The target is diguanylate cyclase.

Target sequence: MAEDLQIVQGDKATQYQALIPQIKGLLEGEPDLVANLANVAAALKEQFGWFWVGFYLVKQDELVLGPFQGPVACTRIRKGRGVCGTSWAQATTLVVPDVEAFPGHIACSSLSKSEIVVPLIKDGIVAGVLDVDSELPDHFDTTDQQYLEEIVKLISL

Starting binder sequence: NEKEIIRRIERHIEPFLQNFLTILGAFLEWAKENPDPEERRKQFRKFVKMDKENFKSLLRQIEKELQ

The two are predicted to dock like this:
């Protein structure tokens, strides 16, 4: 059963706090990973309006493009390459206020200025990443990290 | 409550340090594959400029928690 998201205005912590219960509701009872990733990307895009938000999934030795919202993107990213590949290799969230300053940056879009990447971890193993890009510099901070890490933990892998 | 405020501040500091170390590590791995000293120095300066922005963002987050 699909329901309209209740979009909240205010500071970002308030927006995340209102969104998380709704994401829990979207995921409840749905066992299919692709469906759940698609709905999480859509919910984040609707609430925050980011330039690009989506997932890459680990398939053997690469990150492969999964569900997303935004313009076309790179389809495959090697471990340790770019922000997404580094987040995978280190199993840690990366907050990048200037993507042009990231060593080995993979420029899938010249319009992206800042980025946050959050790994999806199951039993200590990275299964994929949530990747979020903004056309604004310095758009993400530790508040985004805190709440996005909470959100990806809701996704059954 | 003072303990809760301190915990919220710590939750911003720890990720900042992890992010700094991870990106610095990425720079070092990149530098192993790029032998040109001038390019390594340019990339390091970009990293320093980016880290300054992350630090300013951390300070803004701490100020919010103290209010």
């Amino acid at each position: 059963m699909a329901e309209d998201l209740q979009i909240v205005q205010g500071d970002k912590a308030t927006q995340y706090q209102a969104l998380i219960p709704q994401i829990k509701g979207l995921l409840e009872g749905e066992p299919d990973l692709v469906a759940n990733l698609a709905n999480v990307a859509a919910a984040l895009k609707e609430q925050f309006g980011w330039f690009w938000v989506g997932f890459y999934l680990v398939k053997q030795d690469e990150l492969v493009l999964g569900p997303f919202q935004g313009p076309v993107a790179c389809t495959r990213i090697r471990k340790g390459r770019g922000v997404c590949g580094t987040s995978w290799a280190q199993a840690t969230t990366l907050v990048v206020p200037d993507v042009e300053a990231f060593p080995g940056h993979i420029a899938c879009s010249s319009l992206s200025k800042s980025e946050i990447v959050v790994p999806l971890i199951k039993d200590g193993i990275v299964a994929g990443v949530l990747d979020v890009d903004s056309e604004l510099p310095d758009h993400f901070d530790t508040t985004d990290q805190q709440y996005l890490e909470e959100i990806v933990k809701l996704i059954s892998l | 409550n003072e303990k809760e405020i301190i915990r919220r501040i710590e939750r911003h500091i720890e990720p900042f340090l992890q992010n700094f170390l991870t990106i610095l590590g990425a720079f070092l791995e990149w530098a192993k594959e790029n032998p040109d000293p001038e390019e390594r120095r340019k990339q390091f300066r970009k990293f320093v400029k980016m880290d300054k922005e992350n630090f300013k963002s951390l300070l803004r987050q701490i100020e919010k928690e103290l209010q």

All structures and outcomes described here are computed predictions, plausible but untested by experiment.

## Round 1: Gln43Asp

Q: Gln43, on the binder's second helix, hydrogen-bonds to the backbone of target Ala101 and rests against target Pro103. Does Gln43Asp strengthen the binder's hold?

A: No, predicted binding gets weaker, so we keep the starting design. Asp43 makes no lasting contact, probably because aspartate is shorter and lacks glutamine's hydrogen-bond donor.

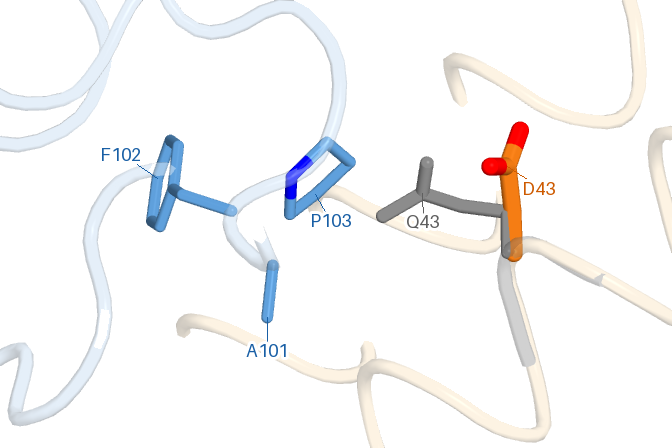
Gln43Asp, with the old side chain in gray, the new one in orange, and target Ala101, Phe102 and Pro103 in blue. The close-ups each come from a single predicted structure, whose polar contacts are dashed; the description keeps to bonds found in a majority of the models.

## Round 2: Met50Phe

Q: Binder Met50, also on helix 2, lies against target loop residues Pro97 and Ala101. Met50Phe would impair recognition of the target. True?

A: True, predicted recognition is badly impaired, and we drop the substitution. No reliable bound arrangement emerges, so there are no contacts to interpret. A rigid ring may fit poorly where flexible methionine can adapt.

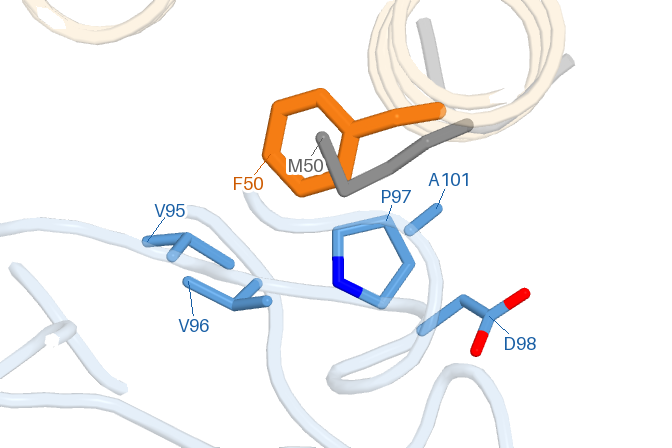
Met50Phe beside target Val96, Pro97 and Ala101.

## Round 3: Asn54Ser

Q: One turn along, binder Asn54 also leans on target Pro97. What's the binding verdict on Asn54Ser?

A: Favorable: predicted binding is stronger, making this the best design so far. Ser54 only grazes Pro97. Binder Phe27 now meets target Pro103 and binder Met50 reaches target Asp98, while binder His12 and Pro15 let go of target Thr142 and Gln145, respectively. The smaller side chain may let the binder settle against the loop, though these mixed changes offer no clear explanation.

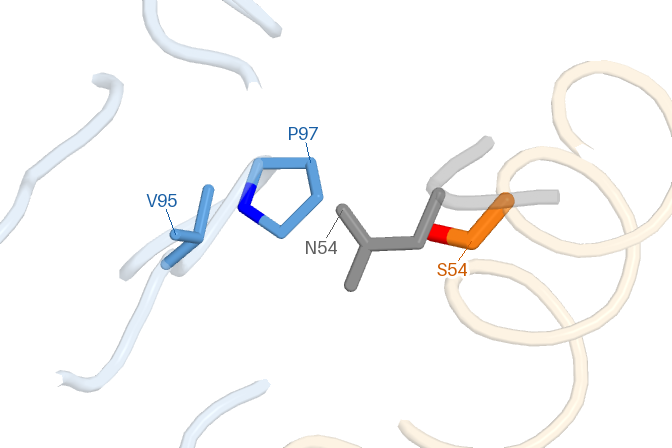
Asn54Ser near target Val95 and Pro97.

## Round 4: Met50Asp

Q: Binder Met50 now covers target Pro97, Asp98 and Ala101. Might the Met50Asp variant bind more poorly?

A: Yes, much poorer binding is expected, so methionine stays. Asp50 still touches Pro97 and Ala101 and even hydrogen-bonds to the Asp98 backbone. That bond probably cannot repay the cost of losing nonpolar surface and partly burying a negative charge beside an acidic residue.

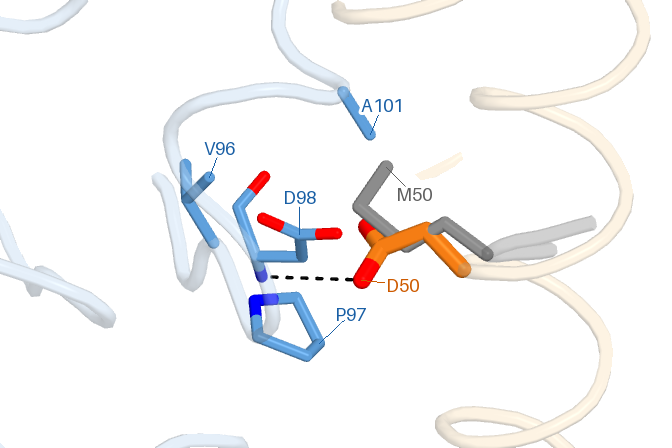
Met50Asp with target Pro97, Asp98 and Ala101.

## Round 5: Pro15Ser and Glu53Leu

Q: Binder Pro15, on helix 1, currently touches target Thr142, while Glu53, on helix 2, has no stable partner. Are Pro15Ser and Glu53Leu together likely to reinforce the interaction?

A: Yes, it is predicted to be greatly reinforced, and both carry forward. Ser15 keeps the Thr142 contact, and Leu53 settles onto target Pro97. Binder His12 regains its hydrogen bond to Thr142, and binder Arg60 forms a salt bridge with target Asp138, although binder Phe27 leaves target Pro103. Leucine plausibly suits the nonpolar ring of Pro97, and removing the binder's proline may steady helix 1, but we cannot divide the credit.

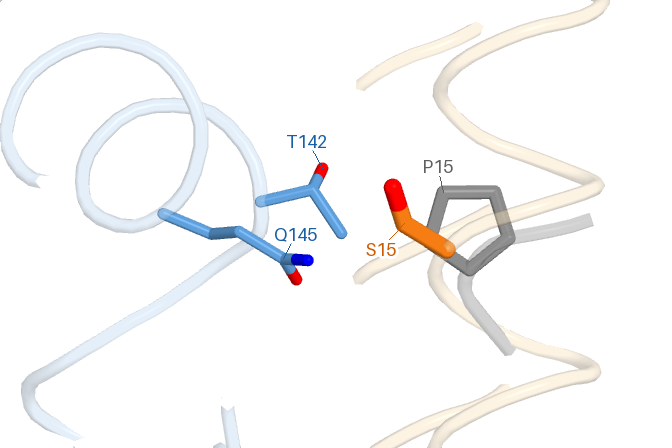
Pro15Ser beside target Thr142 and Gln145.

## Round 6: Arg11Phe

Q: Binder Arg11, on helix 1, just brushes target Gln146. Does Arg11Phe cost us anything in binding?

A: No, it gains predicted binding and joins the best design so far. Phe11 lies across Thr142, Gln145 and Gln146 on a target helix. Binder Ser15 adds a hydrogen bond to Gln145, while binder Arg60 loses its salt bridge. The ring likely helps by covering the carbon-rich portions of these polar side chains.

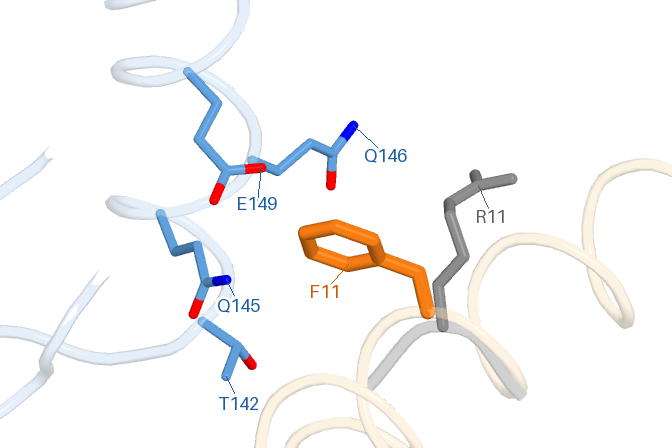
Arg11Phe with target Thr142, Gln145 and Gln146.

## Round 7: Thr22Ala and Met50Phe

Q: Binder Thr22, on helix 1, sits against target Gln90, Thr92 and Leu94, and binder Met50 against target Pro97, Asp98 and Ala101. Do Thr22Ala and Met50Phe strengthen the hold?

A: No, modelled binding gets far weaker, and neither is kept. Ala22 only skims its neighbors, Phe50 trades Asp98 for target Val96, and binder Gln43 loses its bond to Ala101. New contacts from binder Gln18, Arg60 and Gln61 do not compensate. Round 2 makes phenylalanine the suspect, though this pair alone cannot settle the matter.

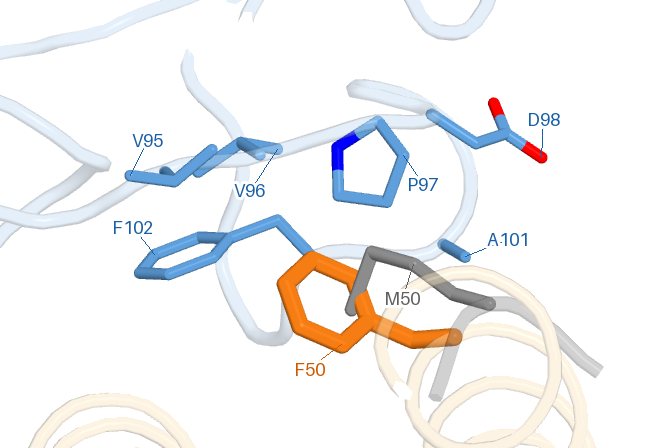
Met50Phe among target Val96, Pro97, Ala101 and Phe102.

## Round 8: Glu29Asn and Glu33Asp

Q: On binder helix 1, Glu29 has no regular contact, and Glu33 forms a salt bridge with target Arg81. What's the verdict on Glu29Asn with Glu33Asp?

A: Indifferent: no real change is predicted, and we keep neither. Neither new residue engages the target. The shorter aspartate loses the salt bridge, which therefore seems to be worth little.

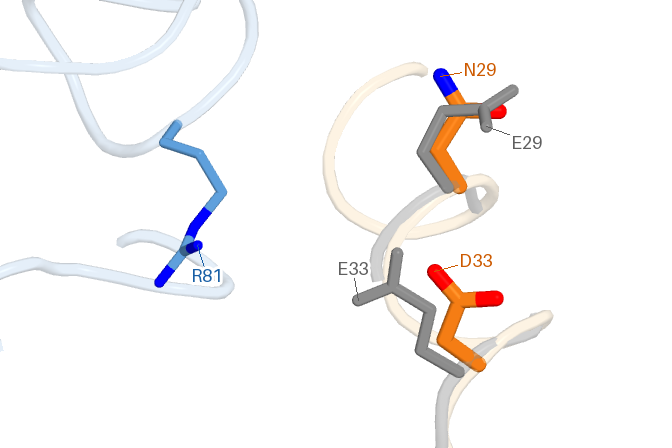
Glu33Asp and Glu29Asn, shown with target Arg81.

## Round 9: Ser57Asn

Q: Binder Ser57, on helix 2, hardly reaches target Asp141. Might Ser57Asn be expected to bind more poorly?

A: No, predicted binding is similar, and serine stays. Asn57 hydrogen-bonds to target Asp138, but this may simply replace equally good bonds to water.

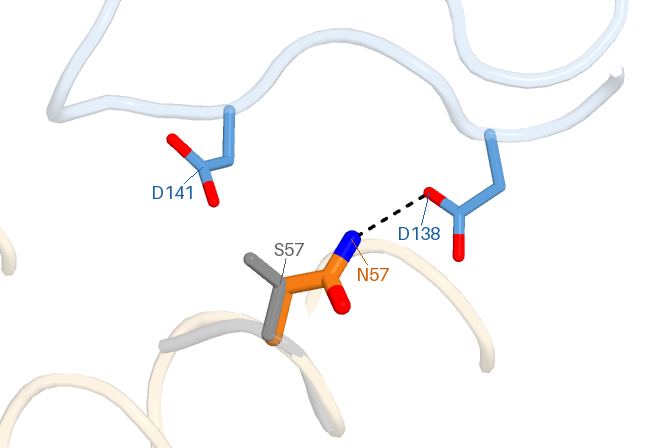
Ser57Asn near target Asp138 and Asp141.

## Round 10: Met50Phe

Q: In the best design so far, Met50 still spans target Pro97, Asp98 and Ala101. Is Met50Phe alone likely to reinforce the interaction here?

A: No, the computed interaction is severely undermined, and we retain methionine. Phe50 touches target Val96, Pro97 and Ala101 but not Asp98. This substitution suffices for a loss like that of round 7, suggesting that shape matters here as well as nonpolar character.

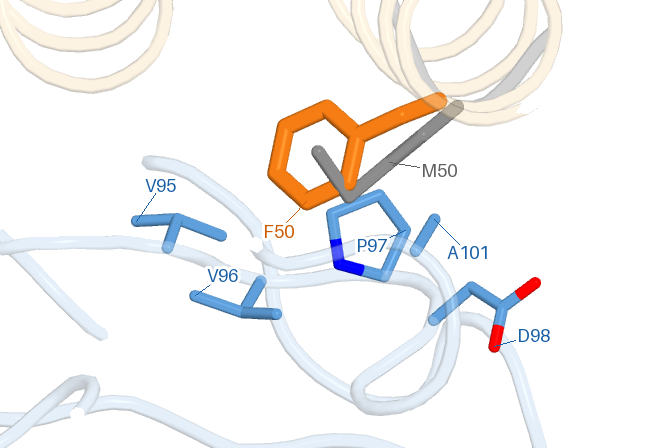
Met50Phe alongside target Val96, Pro97, Asp98 and Ala101.

## Round 11: Thr22Ala and Glu63Ala

Q: Binder Thr22 contacts target Gln90, Thr92 and Leu94, while binder Glu63, late in helix 2, has no lasting partner. Do Thr22Ala and Glu63Ala cost us anything?

A: No cost; predicted binding holds, but without a gain we adopt neither. Ala22 retains only Gln90, Ala63 stays uninvolved, and binder Arg60 pairs again with target Asp138. Threonine's extra contacts appear dispensable in this combination.

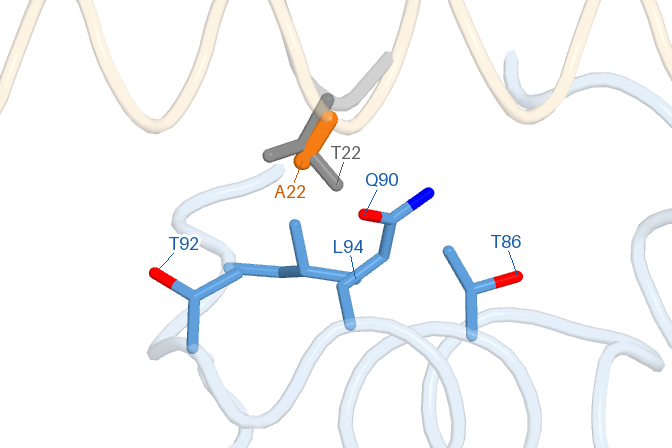
Thr22Ala with target Gln90, Thr92 and Leu94.

## Round 12: Gln43Asp and Met50Phe

Q: Binder Gln43 holds target Ala101 and Pro103, and binder Met50 meets target Pro97, Asp98 and Ala101. Does combining Gln43Asp with Met50Phe strengthen the grip?

A: No, predicted binding falls sharply, and both are discarded. Asp43 disengages and Phe50 again swaps Asp98 for target Val96. A new salt bridge from binder Lys49 to Asp98 brings no rescue. Each substitution was unfavorable alone, so both may contribute.

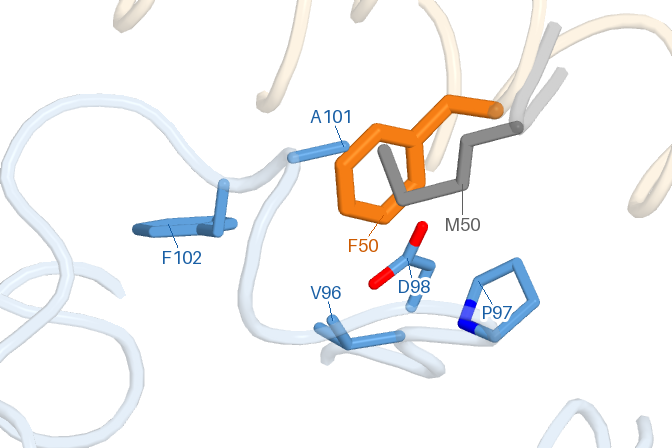
Met50Phe near target Val96, Pro97, Asp98 and Ala101.

## Round 13: Gly25Gln

Q: Binder Gly25, on helix 1, makes no consistent contact. Gly25Gln would impair recognition. True?

A: Not true; modelled recognition stays steady, and glycine remains. Gln25 merely brushes target Gln90, probably too lightly to matter.

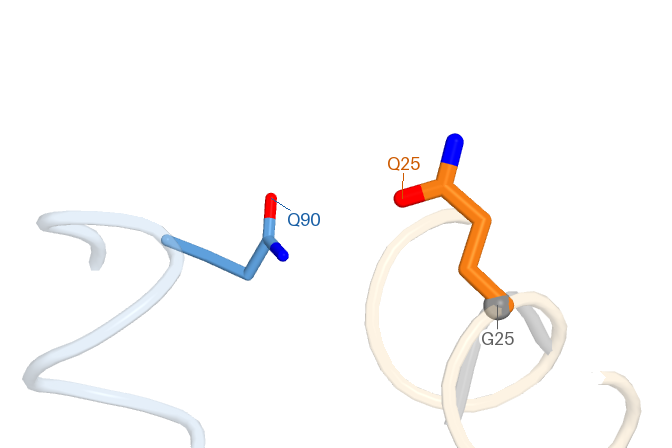
Gly25Gln beside target Gln90.

## Round 14: Thr22Ala

Q: Binder Thr22 rests on target Gln90, Thr92 and Leu94. What's the verdict on Thr22Ala by itself?

A: Indifferent: predicted binding hardly moves, and threonine stays. Ala22 makes only glancing contact with those residues and target Thr86. Close packing here seems unnecessary, which supports blaming Met50Phe for round 7.

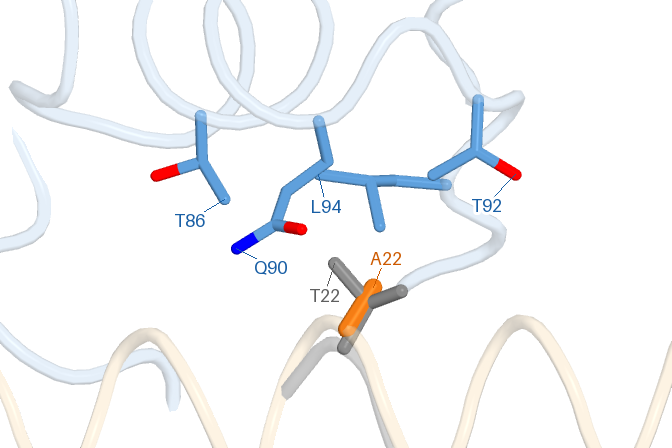
Thr22Ala among target Thr86, Gln90, Thr92 and Leu94.

## Round 15: Phe47Leu and Ser57Asn

Q: On binder helix 2, Phe47 and Ser57 lightly touch target Ala101 and Asp141, respectively. Might a variant with Phe47Leu and Ser57Asn bind more poorly?

A: No, similar binding is expected, and the pair is not carried forward. Leu47 meets target Pro103, and Asn57 bonds to target Asp138. Binder Asn19 also reaches target Leu94, and binder Lys46 bonds to the backbone of target Glu100. The contacts do not explain why these additions bring no gain.

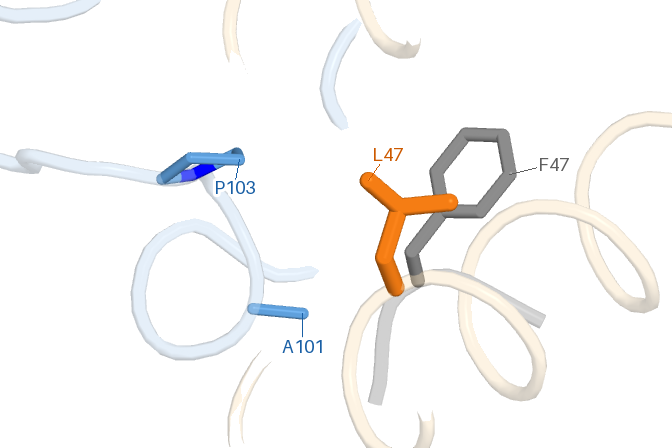
Phe47Leu with target Ala101 and Pro103.

## Round 16: Asn1Ser and Glu29Asn

Q: Neither Asn1, at the binder's tip, nor Glu29, on its first helix, engages the target. Are Asn1Ser and Glu29Asn likely to reinforce the interaction?

A: No, the predicted interaction is left as is, and we pass over both. The replacements also make no stable contact, which probably explains the indifference.

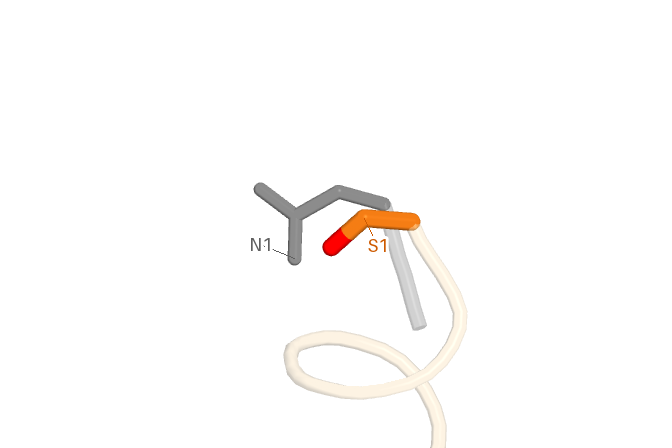
Asn1Ser, with no target residue near enough to draw.

## Round 17: Phe27Leu

Q: In the best design so far, Phe27 on helix 1 is back against target Pro103. Does Phe27Leu cost us any binding?

A: No cost; computed binding holds, though we keep phenylalanine. Leu27 touches the same proline, suggesting that an aromatic ring is not required.

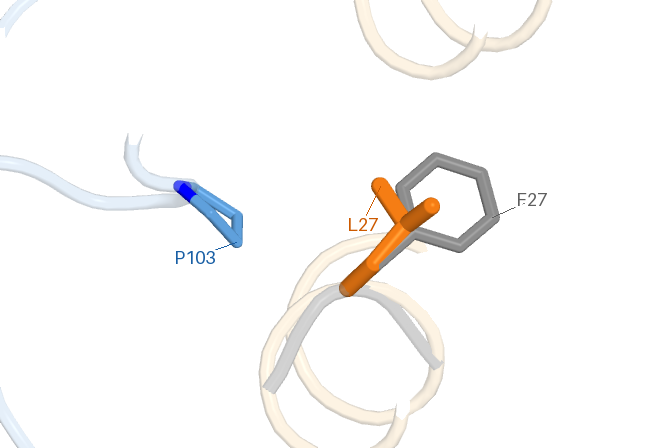
Phe27Leu beside target Pro103.

## Round 18: Glu33Lys

Q: Binder Glu33, on helix 1, pairs with target Arg81. Does reversing its charge with Glu33Lys strengthen the hold?

A: No, predicted binding stays roughly where it was, and glutamate remains. Lys33 finds no steady partner. As in round 8, the salt bridge looks expendable, perhaps because water screens it.

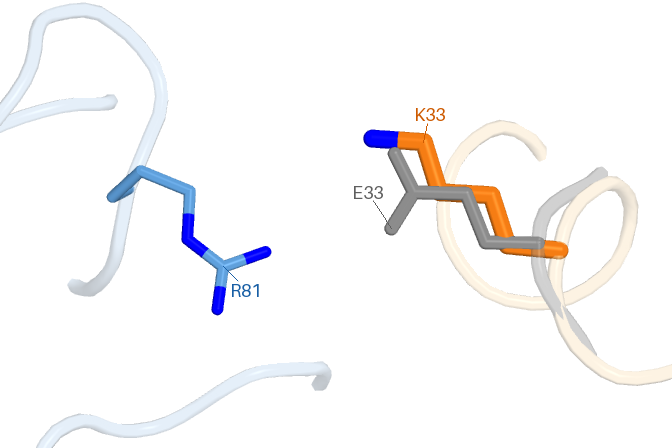
Glu33Lys, shown with target Arg81.

## What this target wants

The best design overall carries Arg11Phe, Pro15Ser, Glu53Leu and Asn54Ser. It is predicted to bind far better than the starting design, with a confidently modelled interface.

Final binder sequence: NEKEIIRRIEFHIESFLQNFLTILGAFLEWAKENPDPEERRKQFRKFVKMDKLSFKSLLRQIEKELQ

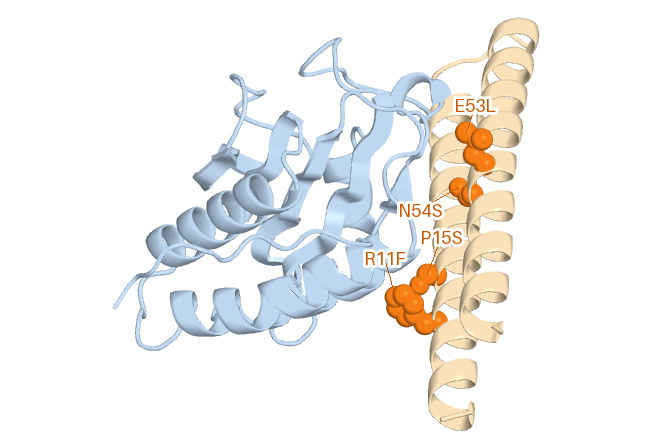
The final complex, with the target in pale blue, the binder in pale orange and the substituted side chains as orange spheres.

The predictions favor a close fit along the target loop from Pro97 to Pro103. On the binder, that means flexible, nonpolar methionine at 50, glutamine at 43 to bond with the loop's backbone, and small serine at 54. Against the target helix bearing Thr142, Gln145 and Gln146, they favor an aromatic ring at binder position 11. Serine at 15 and nonpolar leucine at 53 are favored as a pair. Binder His12, Asn19 and Gln61 supply further hydrogen bonds, and Ile23, Trp30 and Lys46 supply packing, but their importance is untested.

The predictions argue strongly against phenylalanine or aspartate at binder position 50, and plainly against aspartate at 43. They tolerate the substitutions tried at 1, 22, 25, 27, 29, 33, 47, 57 and 63, even when a hydrogen bond or salt bridge comes or goes. On this surface, they favor well-fitted side chains at a few key positions over simply adding contacts.